# Fitting a nanobody to a (2Fe-2S)-binding protein

A protein surface with few large hydrophobic side chains is hard to grip, because polar groups give up contact with water only at a cost that well-placed partners must repay. The site considered here, on a (2Fe-2S)-binding protein from Actinomycetes, poses this problem with loops and strands that carry charges of both signs. The binder is a 120-residue nanobody. All structures are computed, and every verdict on binding is a prediction drawn from a modeled interface, not a measurement.

Target sequence: MPVKVGKTKDIAPGQMQVVDVEGTTVNVANAQGHLYAFDDTCTHQGCSLARGKLDGITVTCPCHGSQFDVTSGAVLRGPATRPVRSWAVQIEREDVLVQTPDEK

Starting nanobody: QVQLQESGGGLVQPGGSLRLSCAASGSISSIIQMGWYRQDPGKGRELVALIYDDGDTYYAGSVKGRFTISRDNAKNTVYLEMSSLKPEDTAVYYCNALASDESGLSNNFWGQGTQVTVSS

The predicted pose of the binder on its target:
Amino acid sequence: MPVKVGKTKDIAPGQMQVVDVEGTTVNVANAQGHLYAFDDTCTHQGCSLARGKLDGITVTCPCHGSQFDVTSGAVLRGPATRPVRSWAVQIEREDVLVQTPDEK
Amino acid sequence: QVQLQESGGGLVQPGGSLRLSCAASGSISSIIQMGWYRQDPGKGRELVALIYDDGDTYYAGSVKGRFTISRDNAKNTVYLEMSSLKPEDTAVYYCNALASDESGLSNNFWGQGTQVTVSS
């Protein structure tokens, strides 16, 4: 079930917000004018990615400098080795909806 | 299906001005935001400016004060007024629109790009 997490203008380019979606901490990022959602927990040692920096489509974890591509969740630079999960983002009018990813 | 058509690109001398236009057509219920992006050869696409349906704007730092984005909602058209152009502004400029169909779901659509060249 998609969950409304805010409005498109709430998150300006280069900004990230953390929302709770059914018990999971989800990062919603505006990368160059487009919204993406992914698990906020860095896969290295669990730091919050929202406390890091977003440059273009790259988020840098504040603890040890792991980098992820926010469009896919893929690791761009270690020490992290596993991706973060991506969540589907839908826009209905101005509303941002996030959908739990499939468990597979 | 939404189609975006850019126009207004060309060759201009440093310090000159250009006006880019992008018209959206197709199955459009509403356009939430429109924007301009640019891409240098061998580099990724860079956000230049956004305009939202309520008229709010955003500008990249490199163009703030020199470029002005505007839109004509009746024509589903976005404009980029570029002034004080520099060689560094040379790029292919792409139009982007976040547009919805009758279902209310929104998707991103891209134009094919228009070349802007700033050279003496």
């Amino acid at each position: 079930m998609p969950v409304k997490v805010g409005k498109t203008k709430d998150i300006a380019p280069g900004q990230m917000q953390v929302v709770d979606v059914e018990g999971t901490t989800v990062n919603v990022a505006n990368a160059q004018g487009h919204l993406y959602a992914f698990d906020d927990t860095c896969t290295h040692q669990g730091c919050s990615l929202a406390r890091g920096k977003l440059d273009g489509i790259t988020v840098t974890c504040p603890c040890h400098g792991s980098q992820f591509d926010v469009t896919s969740g893929a690791v761009l630079r270690g020490p992290a080795t596993r991706p973060v999960r991506s969540w589907a983002v839908q826009i209905e009018r101005e509303d941002v909806l996030v959908q739990t990813p499939d468990e597979k | 299906q939404v189609q975006l058509q850019e126009s207004g690109g060309g060759l201009v001398q440093p310090g000159g001005s250009l006006r880019l236009s992008c018209a959206a057509s197709g199955s459009i219920s509403s356009i939430i935001q429109m924007g301009w992006y640019r891409q240098d050869p061998g580099k990724g696409r860079e956000l230049v400016a956004l305009i939202y349906d309520d008229g709010d704007t955003y500008y990249a730092g490199s163009v703030k004060g020199r470029f002005t984005i505007s839109r004509d909602n009746a024509k589903n058209t976005v404009y980029l007024e570029m002034s004080s152009l520099k060689p560094e502004d040379t790029a292919v400029y792409y139009c982007n629109a976040l547009a919805s169909d009758e279902s209310g779901l929104s998707n991103n659509f891209w134009g094919q790009g228009t070349q802007v060249t700033v050279s003496s």

Numbering runs sequentially along each chain instead of following an antibody scheme. Residues belong to the nanobody unless assigned to the target.

In the starting model, CDR1 meets target G33 and R93, while CDR2 gathers around target K9 and P13. CDR3 touches target H34, I91 and E92, and framework residues pack against target P13, Q32 and H34. Each round modifies the reference, meaning the best design so far.

## Round 1: D56E

D56E scores level with the reference, which is retained. The longer glutamate keeps the salt bridge to target K9 but no longer packs against it, and L105 loses its contact with target E92. Either acid appears able to supply the charge.

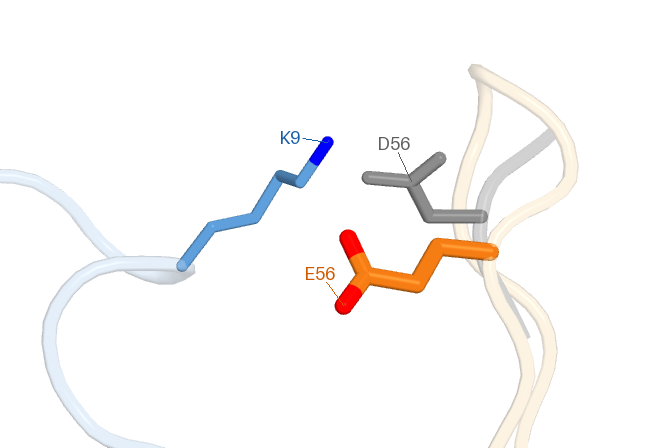
D56E beside target K9, with the old side chain in gray, the new one in orange and the target in blue. Throughout, dashed lines are the polar contacts of just the one model drawn; the description keeps to bonds found in a majority of the models.

## Round 2: L98F/G104L

L98F/G104L scores far below the reference and yields no reliable binding pose. L98 packs against target I91, and G104 only grazes target I91, E92 and R93. Both replacements add bulk and may crowd CDR3, but their effects cannot be separated.

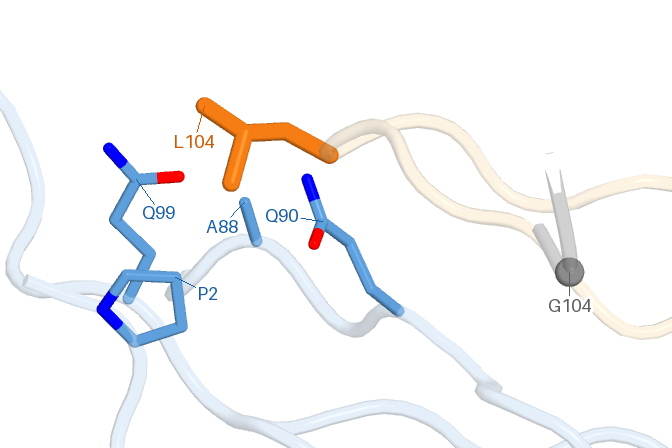
G104L overlaid on the earlier pose, with target P2, A88, Q90 and Q99.

## Round 3: Y52I

With Y52I, the score falls far below the reference, and the model cannot place the nanobody with confidence. Y52 packs against target K9. A flat aromatic ring can lie along a lysine's hydrocarbon stem, a fit that the shorter, branched isoleucine probably cannot reproduce.

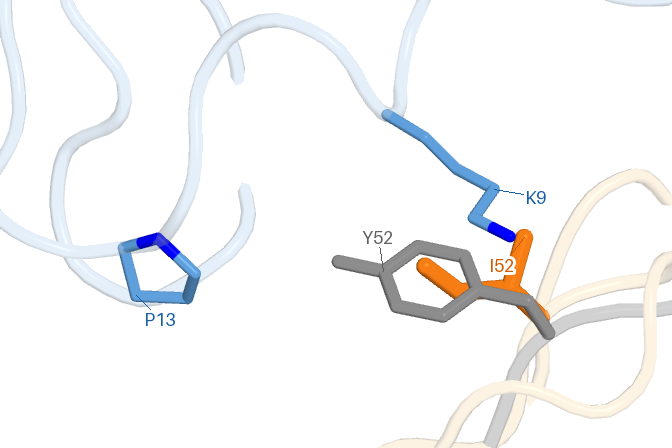
Y52I overlaid on the earlier pose, with target K9 and P13.

## Round 4: Q33S/S106W

Q33S/S106W lands far below the reference, without a dependable pose. Q33 hydrogen-bonds to the backbone of target G33, while S106 packs against target I91 and forms a backbone-to-backbone hydrogen bond with it. Serine may be too short for the first role and tryptophan too large for the second.

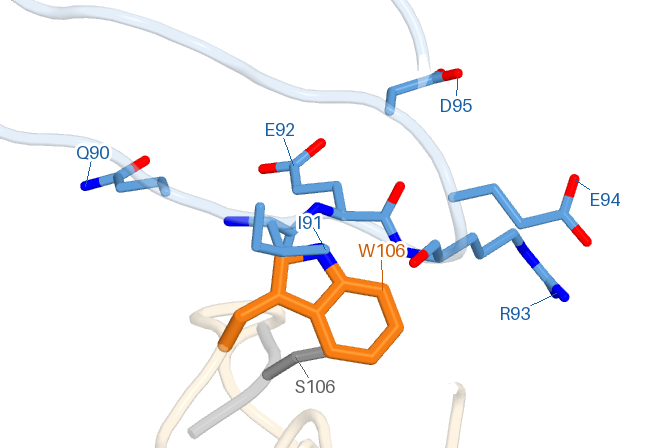
S106W overlaid on the earlier pose, with target Q90 through D95.

## Round 5: Q33N/S106K

Q33N/S106K also scores far below the reference and leaves the pose uncertain. Asparagine retains an amide but has less reach toward target G33. Lysine brings a long, charged chain to the close approach at target I91. Either could be responsible.

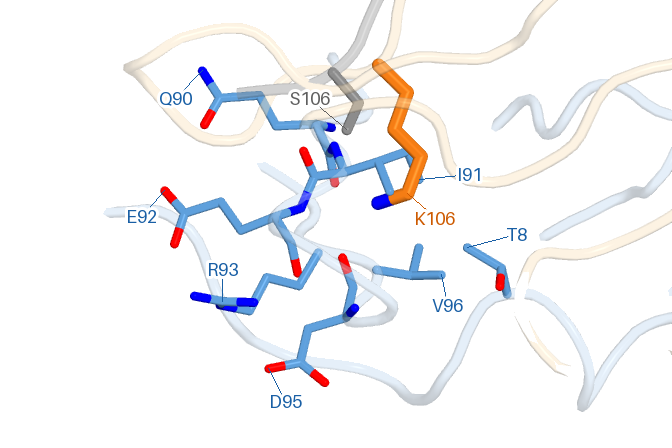
S106K overlaid on the earlier pose, with target T8, I91, R93 and neighboring residues.

## Round 6: Y52P/N96F

The score for Y52P/N96F is far below the reference, and no convincing complex emerges. Proline removes the ring that lies against target K9, and phenylalanine cannot make the hydrogen bond from N96 to target H34. Round 3 suggests that losing the tyrosine could suffice.

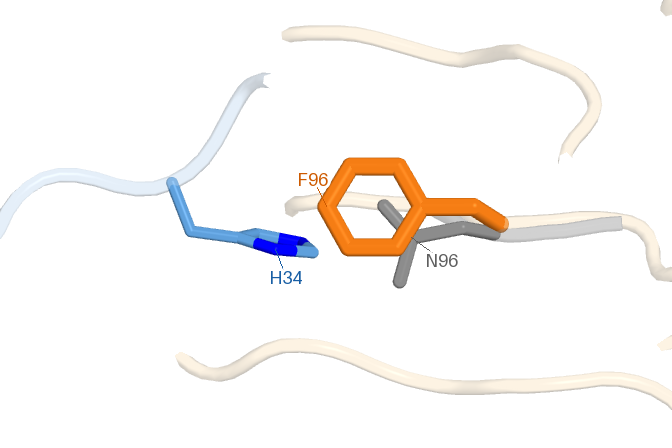
N96F overlaid on the earlier pose, with target H34.

## Round 7: N96K/G104K/N108G

N96K/G104K/N108G drops far below the reference, with no trustworthy pose. Both asparagines that hydrogen-bond to target H34 are replaced, and a positive charge arrives near target R93. Lost hydrogen bonds, repulsion or an altered loop could each contribute.

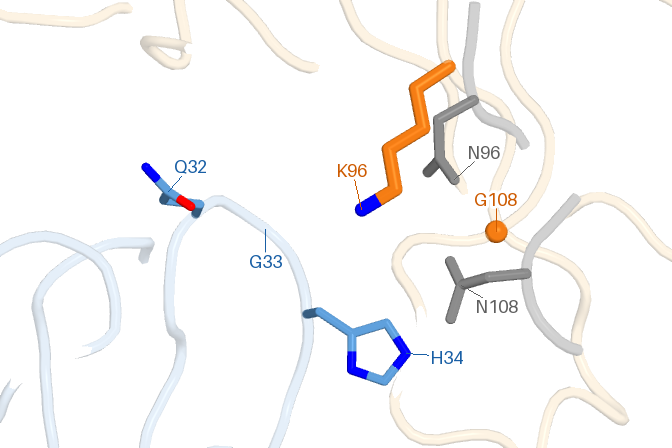
N96K and N108G with target Q32, G33 and H34.

## Round 8: S30R/I32L

S30R/I32L scores above the reference and takes its place. S30 has no steady target contact, whereas R30 forms a salt bridge with target E94. L32 packs against target R93 as isoleucine did, and the close approach of like charges between D53 and target E94 disappears in this model. The new charge pair is a plausible benefit, although leucine may share the credit.

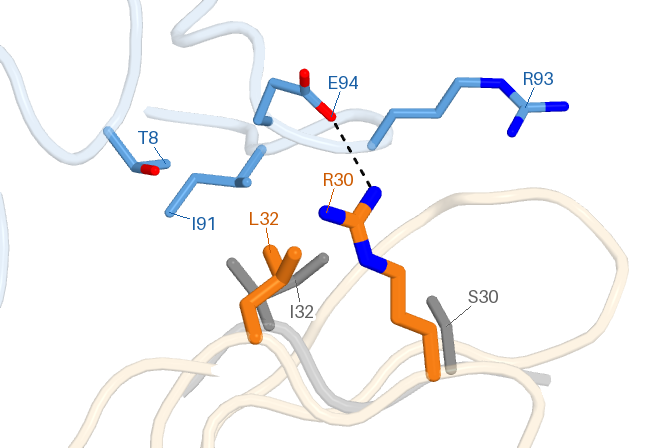
S30R and I32L with target T8, I91, R93 and E94.

## Round 9: Q33E/S106G

Q33E/S106G comes in far below the new reference and has no settled pose. Glutamate matches glutamine in length, but its carboxylate cannot donate a hydrogen bond, which may matter at the backbone of target G33. Glycine removes the side chain against target I91 and may loosen CDR3.

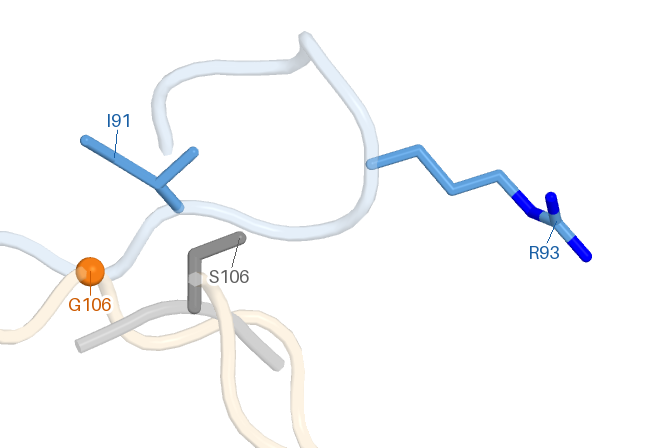
S106G overlaid on the earlier pose, with target I91 and R93.

## Round 10: D54S

D54S scores below the reference. Serine only brushes target K9, where aspartate formed a salt bridge, and the bridge from D56 to the same lysine also disappears. D54 therefore seems both to supply charge and to help organize its neighbor's contact.

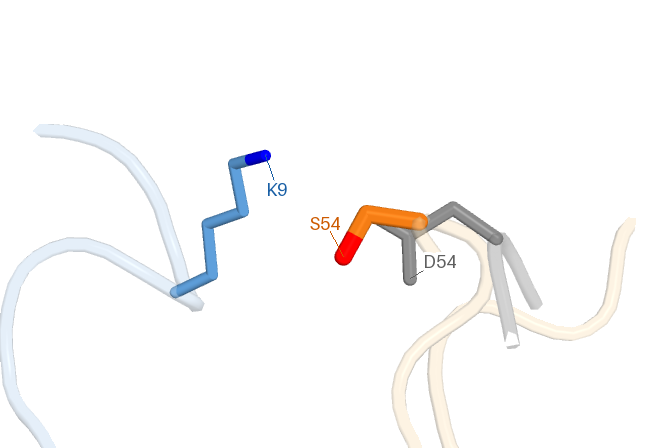
D54S beside target K9.

## Round 11: Q33T/L105G

Q33T/L105G puts the score far below the reference, and the docking becomes unreliable. Threonine probably falls short of target G33, while glycine gives up the packing of L105 against target E92. Each replacement of Q33 has accompanied a steep decline, though always with a second change.

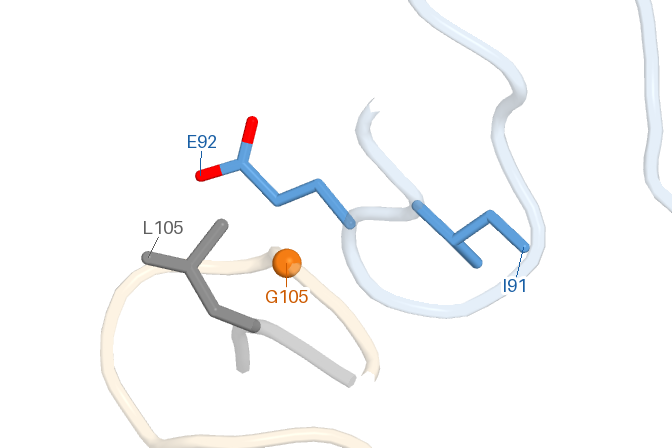
L105G overlaid on the earlier pose, with target I91 and E92.

## Round 12: L32I/D56E

L32I/D56E scores far below the reference. Isoleucine still packs against target R93 and glutamate still pairs with target K9, so the contacts do not explain the decline. Since D56E was neutral in round 1, suspicion falls on isoleucine in the presence of R30, but that combination is not tested by itself.

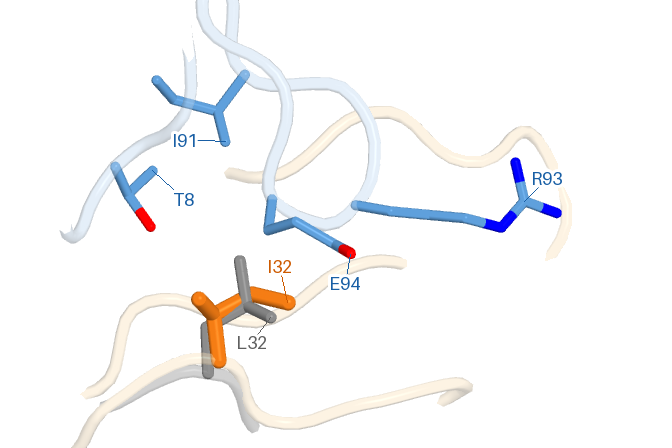
L32I with target T8, I91, R93 and E94.

## Round 13: M34W

M34W scores above the reference and is carried forward. Neither methionine nor tryptophan makes steady contact with the target. Elsewhere, L105 gains packing against target Q90, and L98 loses it against target I91. The effect is presumably indirect, perhaps a change in how the nanobody supports its loops.

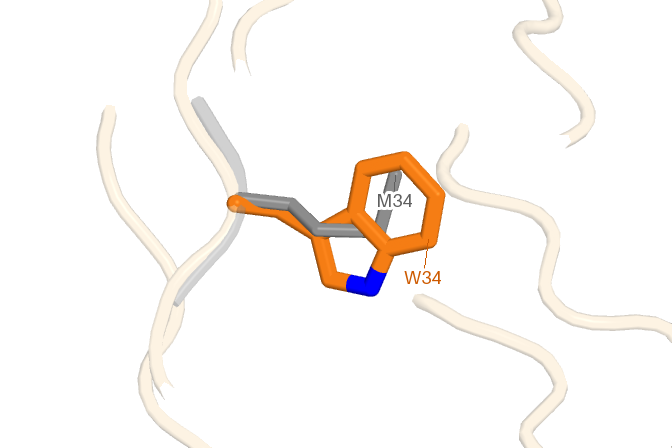
M34W, with no target residue close enough to be drawn.

## Round 14: L50T/N96L

For L50T/N96L, the score is far below the reference and the pose is unresolved. L50 packs against target P13 and G33, a contact that the smaller, polar threonine may fill poorly. Leucine at position 96 also forfeits the hydrogen bond to target H34.

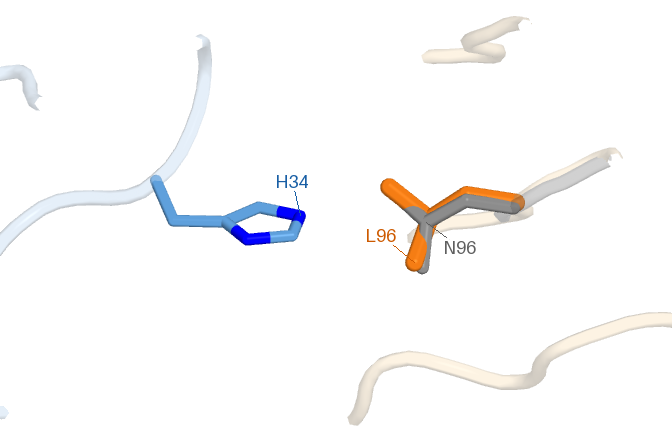
N96L overlaid on the earlier pose, with target H34.

## Round 15: T57A/S106A

T57A/S106A rises above the reference and succeeds it. Position 57 makes no steady target contact before or after. A106 preserves both the packing and the backbone hydrogen bond with target I91, showing that neither needs the serine hydroxyl. D56 stops packing against target K9. These contacts offer no clear cause for the gain, and neither alanine is tested alone.

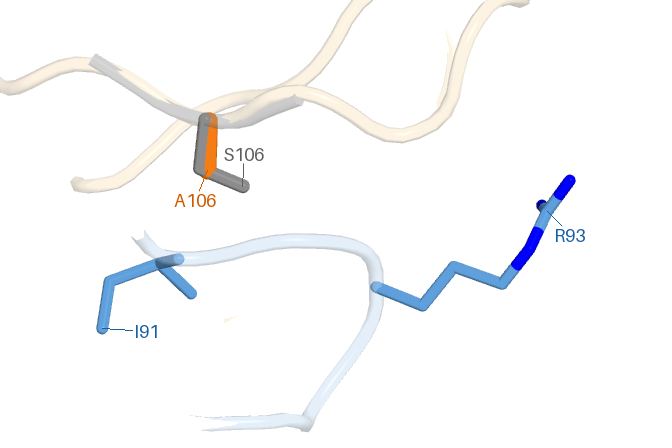
S106A with target I91 and R93.

## Round 16: Y52F/L98G

Y52F/L98G scores far below the reference, with no credible pose. Phenylalanine keeps a ring for target K9 but lacks the hydroxyl. L98 only lightly touches target I91 in the reference, yet glycine could destabilize CDR3. The result therefore does not establish that the hydroxyl is needed.

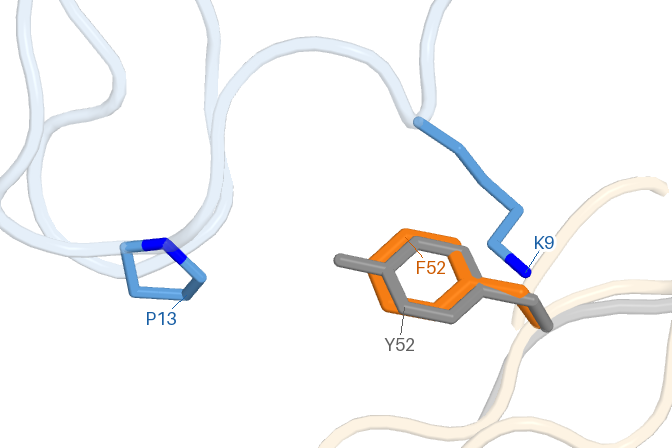
Y52F overlaid on the earlier pose, with target K9 and P13.

## Round 17: D56Q/Y58D

D56Q/Y58D falls far below the reference, and its placement on the target is uncertain. Neutral glutamine cannot form the salt bridge to target K9. Aspartate replaces the ring that packs against target P13, offering charge where a nonpolar surface would probably suit better.

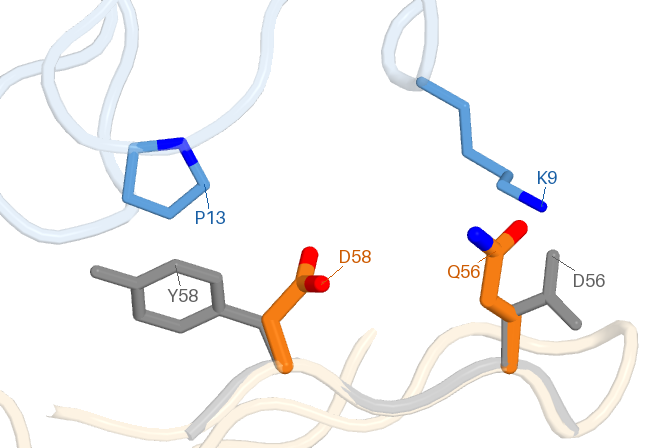
D56Q and Y58D overlaid on the earlier pose, with target K9 and P13.

## Round 18: D56E/L105I/N108H

D56E/L105I/N108H scores above the reference and is adopted. E56 keeps the salt bridge to target K9, and I105 makes only glancing contact with target I91 and E92. H108 retains the hydrogen bond to target H34 and adds packing against it.

In the framework, Y37 gains packing against target Q32 and a hydrogen bond to target H34, and R45 gains a backbone hydrogen bond to target Q32. Meanwhile, N96 loses its bond to target H34, and D54 stops packing against target K9. A closer fit around the target histidine may explain the gain, but N108H is not isolated.

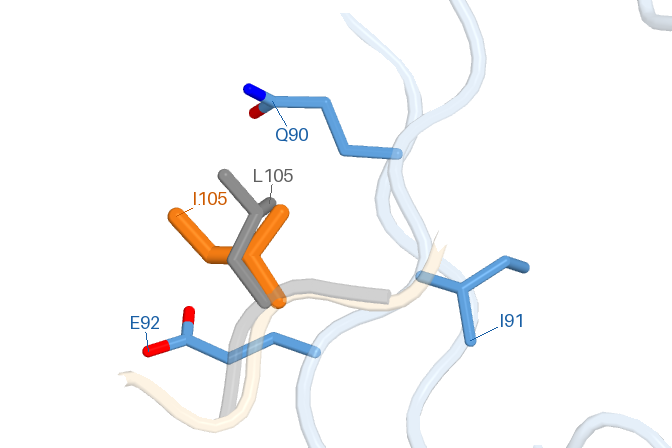
L105I with target Q90, I91 and E92.

## Round 19: E56D

E56D scores about even with the reference, so glutamate stays. The salt bridge to target K9 persists, and D54 regains its packing there. As in round 1, the two acids are nearly interchangeable, which suggests that the gain in round 18 comes from the CDR3 replacements.

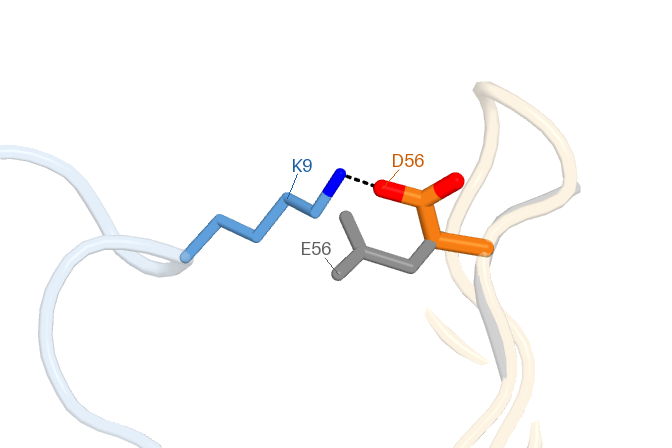
E56D beside target K9.

## What the predictions favor

The best design is that of round 18, which carries S30R/I32L/M34W/D56E/T57A/L105I/S106A/N108H. It scores far above the starting nanobody, and its interface is predicted with confidence.

Final nanobody: QVQLQESGGGLVQPGGSLRLSCAASGSISRILQWGWYRQDPGKGRELVALIYDDGEAYYAGSVKGRFTISRDNAKNTVYLEMSSLKPEDTAVYYCNALASDESGIANHFWGQGTQVTVSS

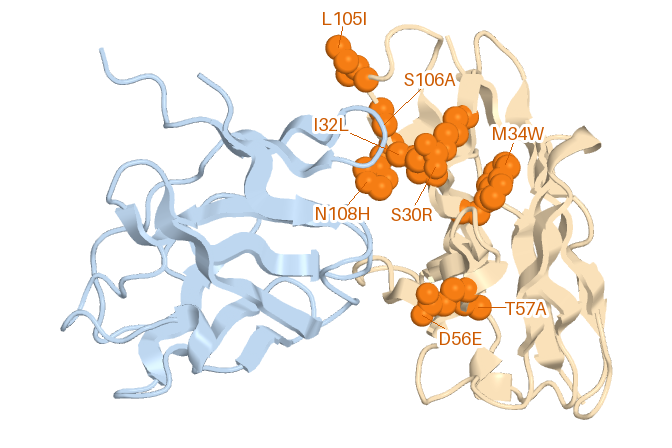
The final complex, with the target in pale blue, the nanobody in pale orange and the side chains that differ from the start as orange spheres.

Around target K9, the predictions favor tyrosine at position 52, aspartate at 54 and either acid at 56. L47, L50 and Y58 provide nonpolar packing for target P13. Near target R93 and E94, the preferred pair is R30 with L32, although D53 again lies close to the like charge of target E94 in the final model.

The target segment from Q32 to H34 is matched by hydrogen-bonding groups and rings, supplied by Q33, Y37, H108 and W110 and supported by backbone bonds involving R45 and L47. Along target I91 to R93, the models favor L98 for packing and small residues that let the backbones pair, namely G104 and A106. W34 helps without steady target contact.

The clearest changes to avoid are isoleucine at 52 and serine at 54, each of which lowers predicted binding on its own. Evidence from combined replacements also argues, less firmly, against altering Q33, placing hydrophobic or positive side chains at 96, adding bulk at 104 or 106, and introducing more glycine into CDR3.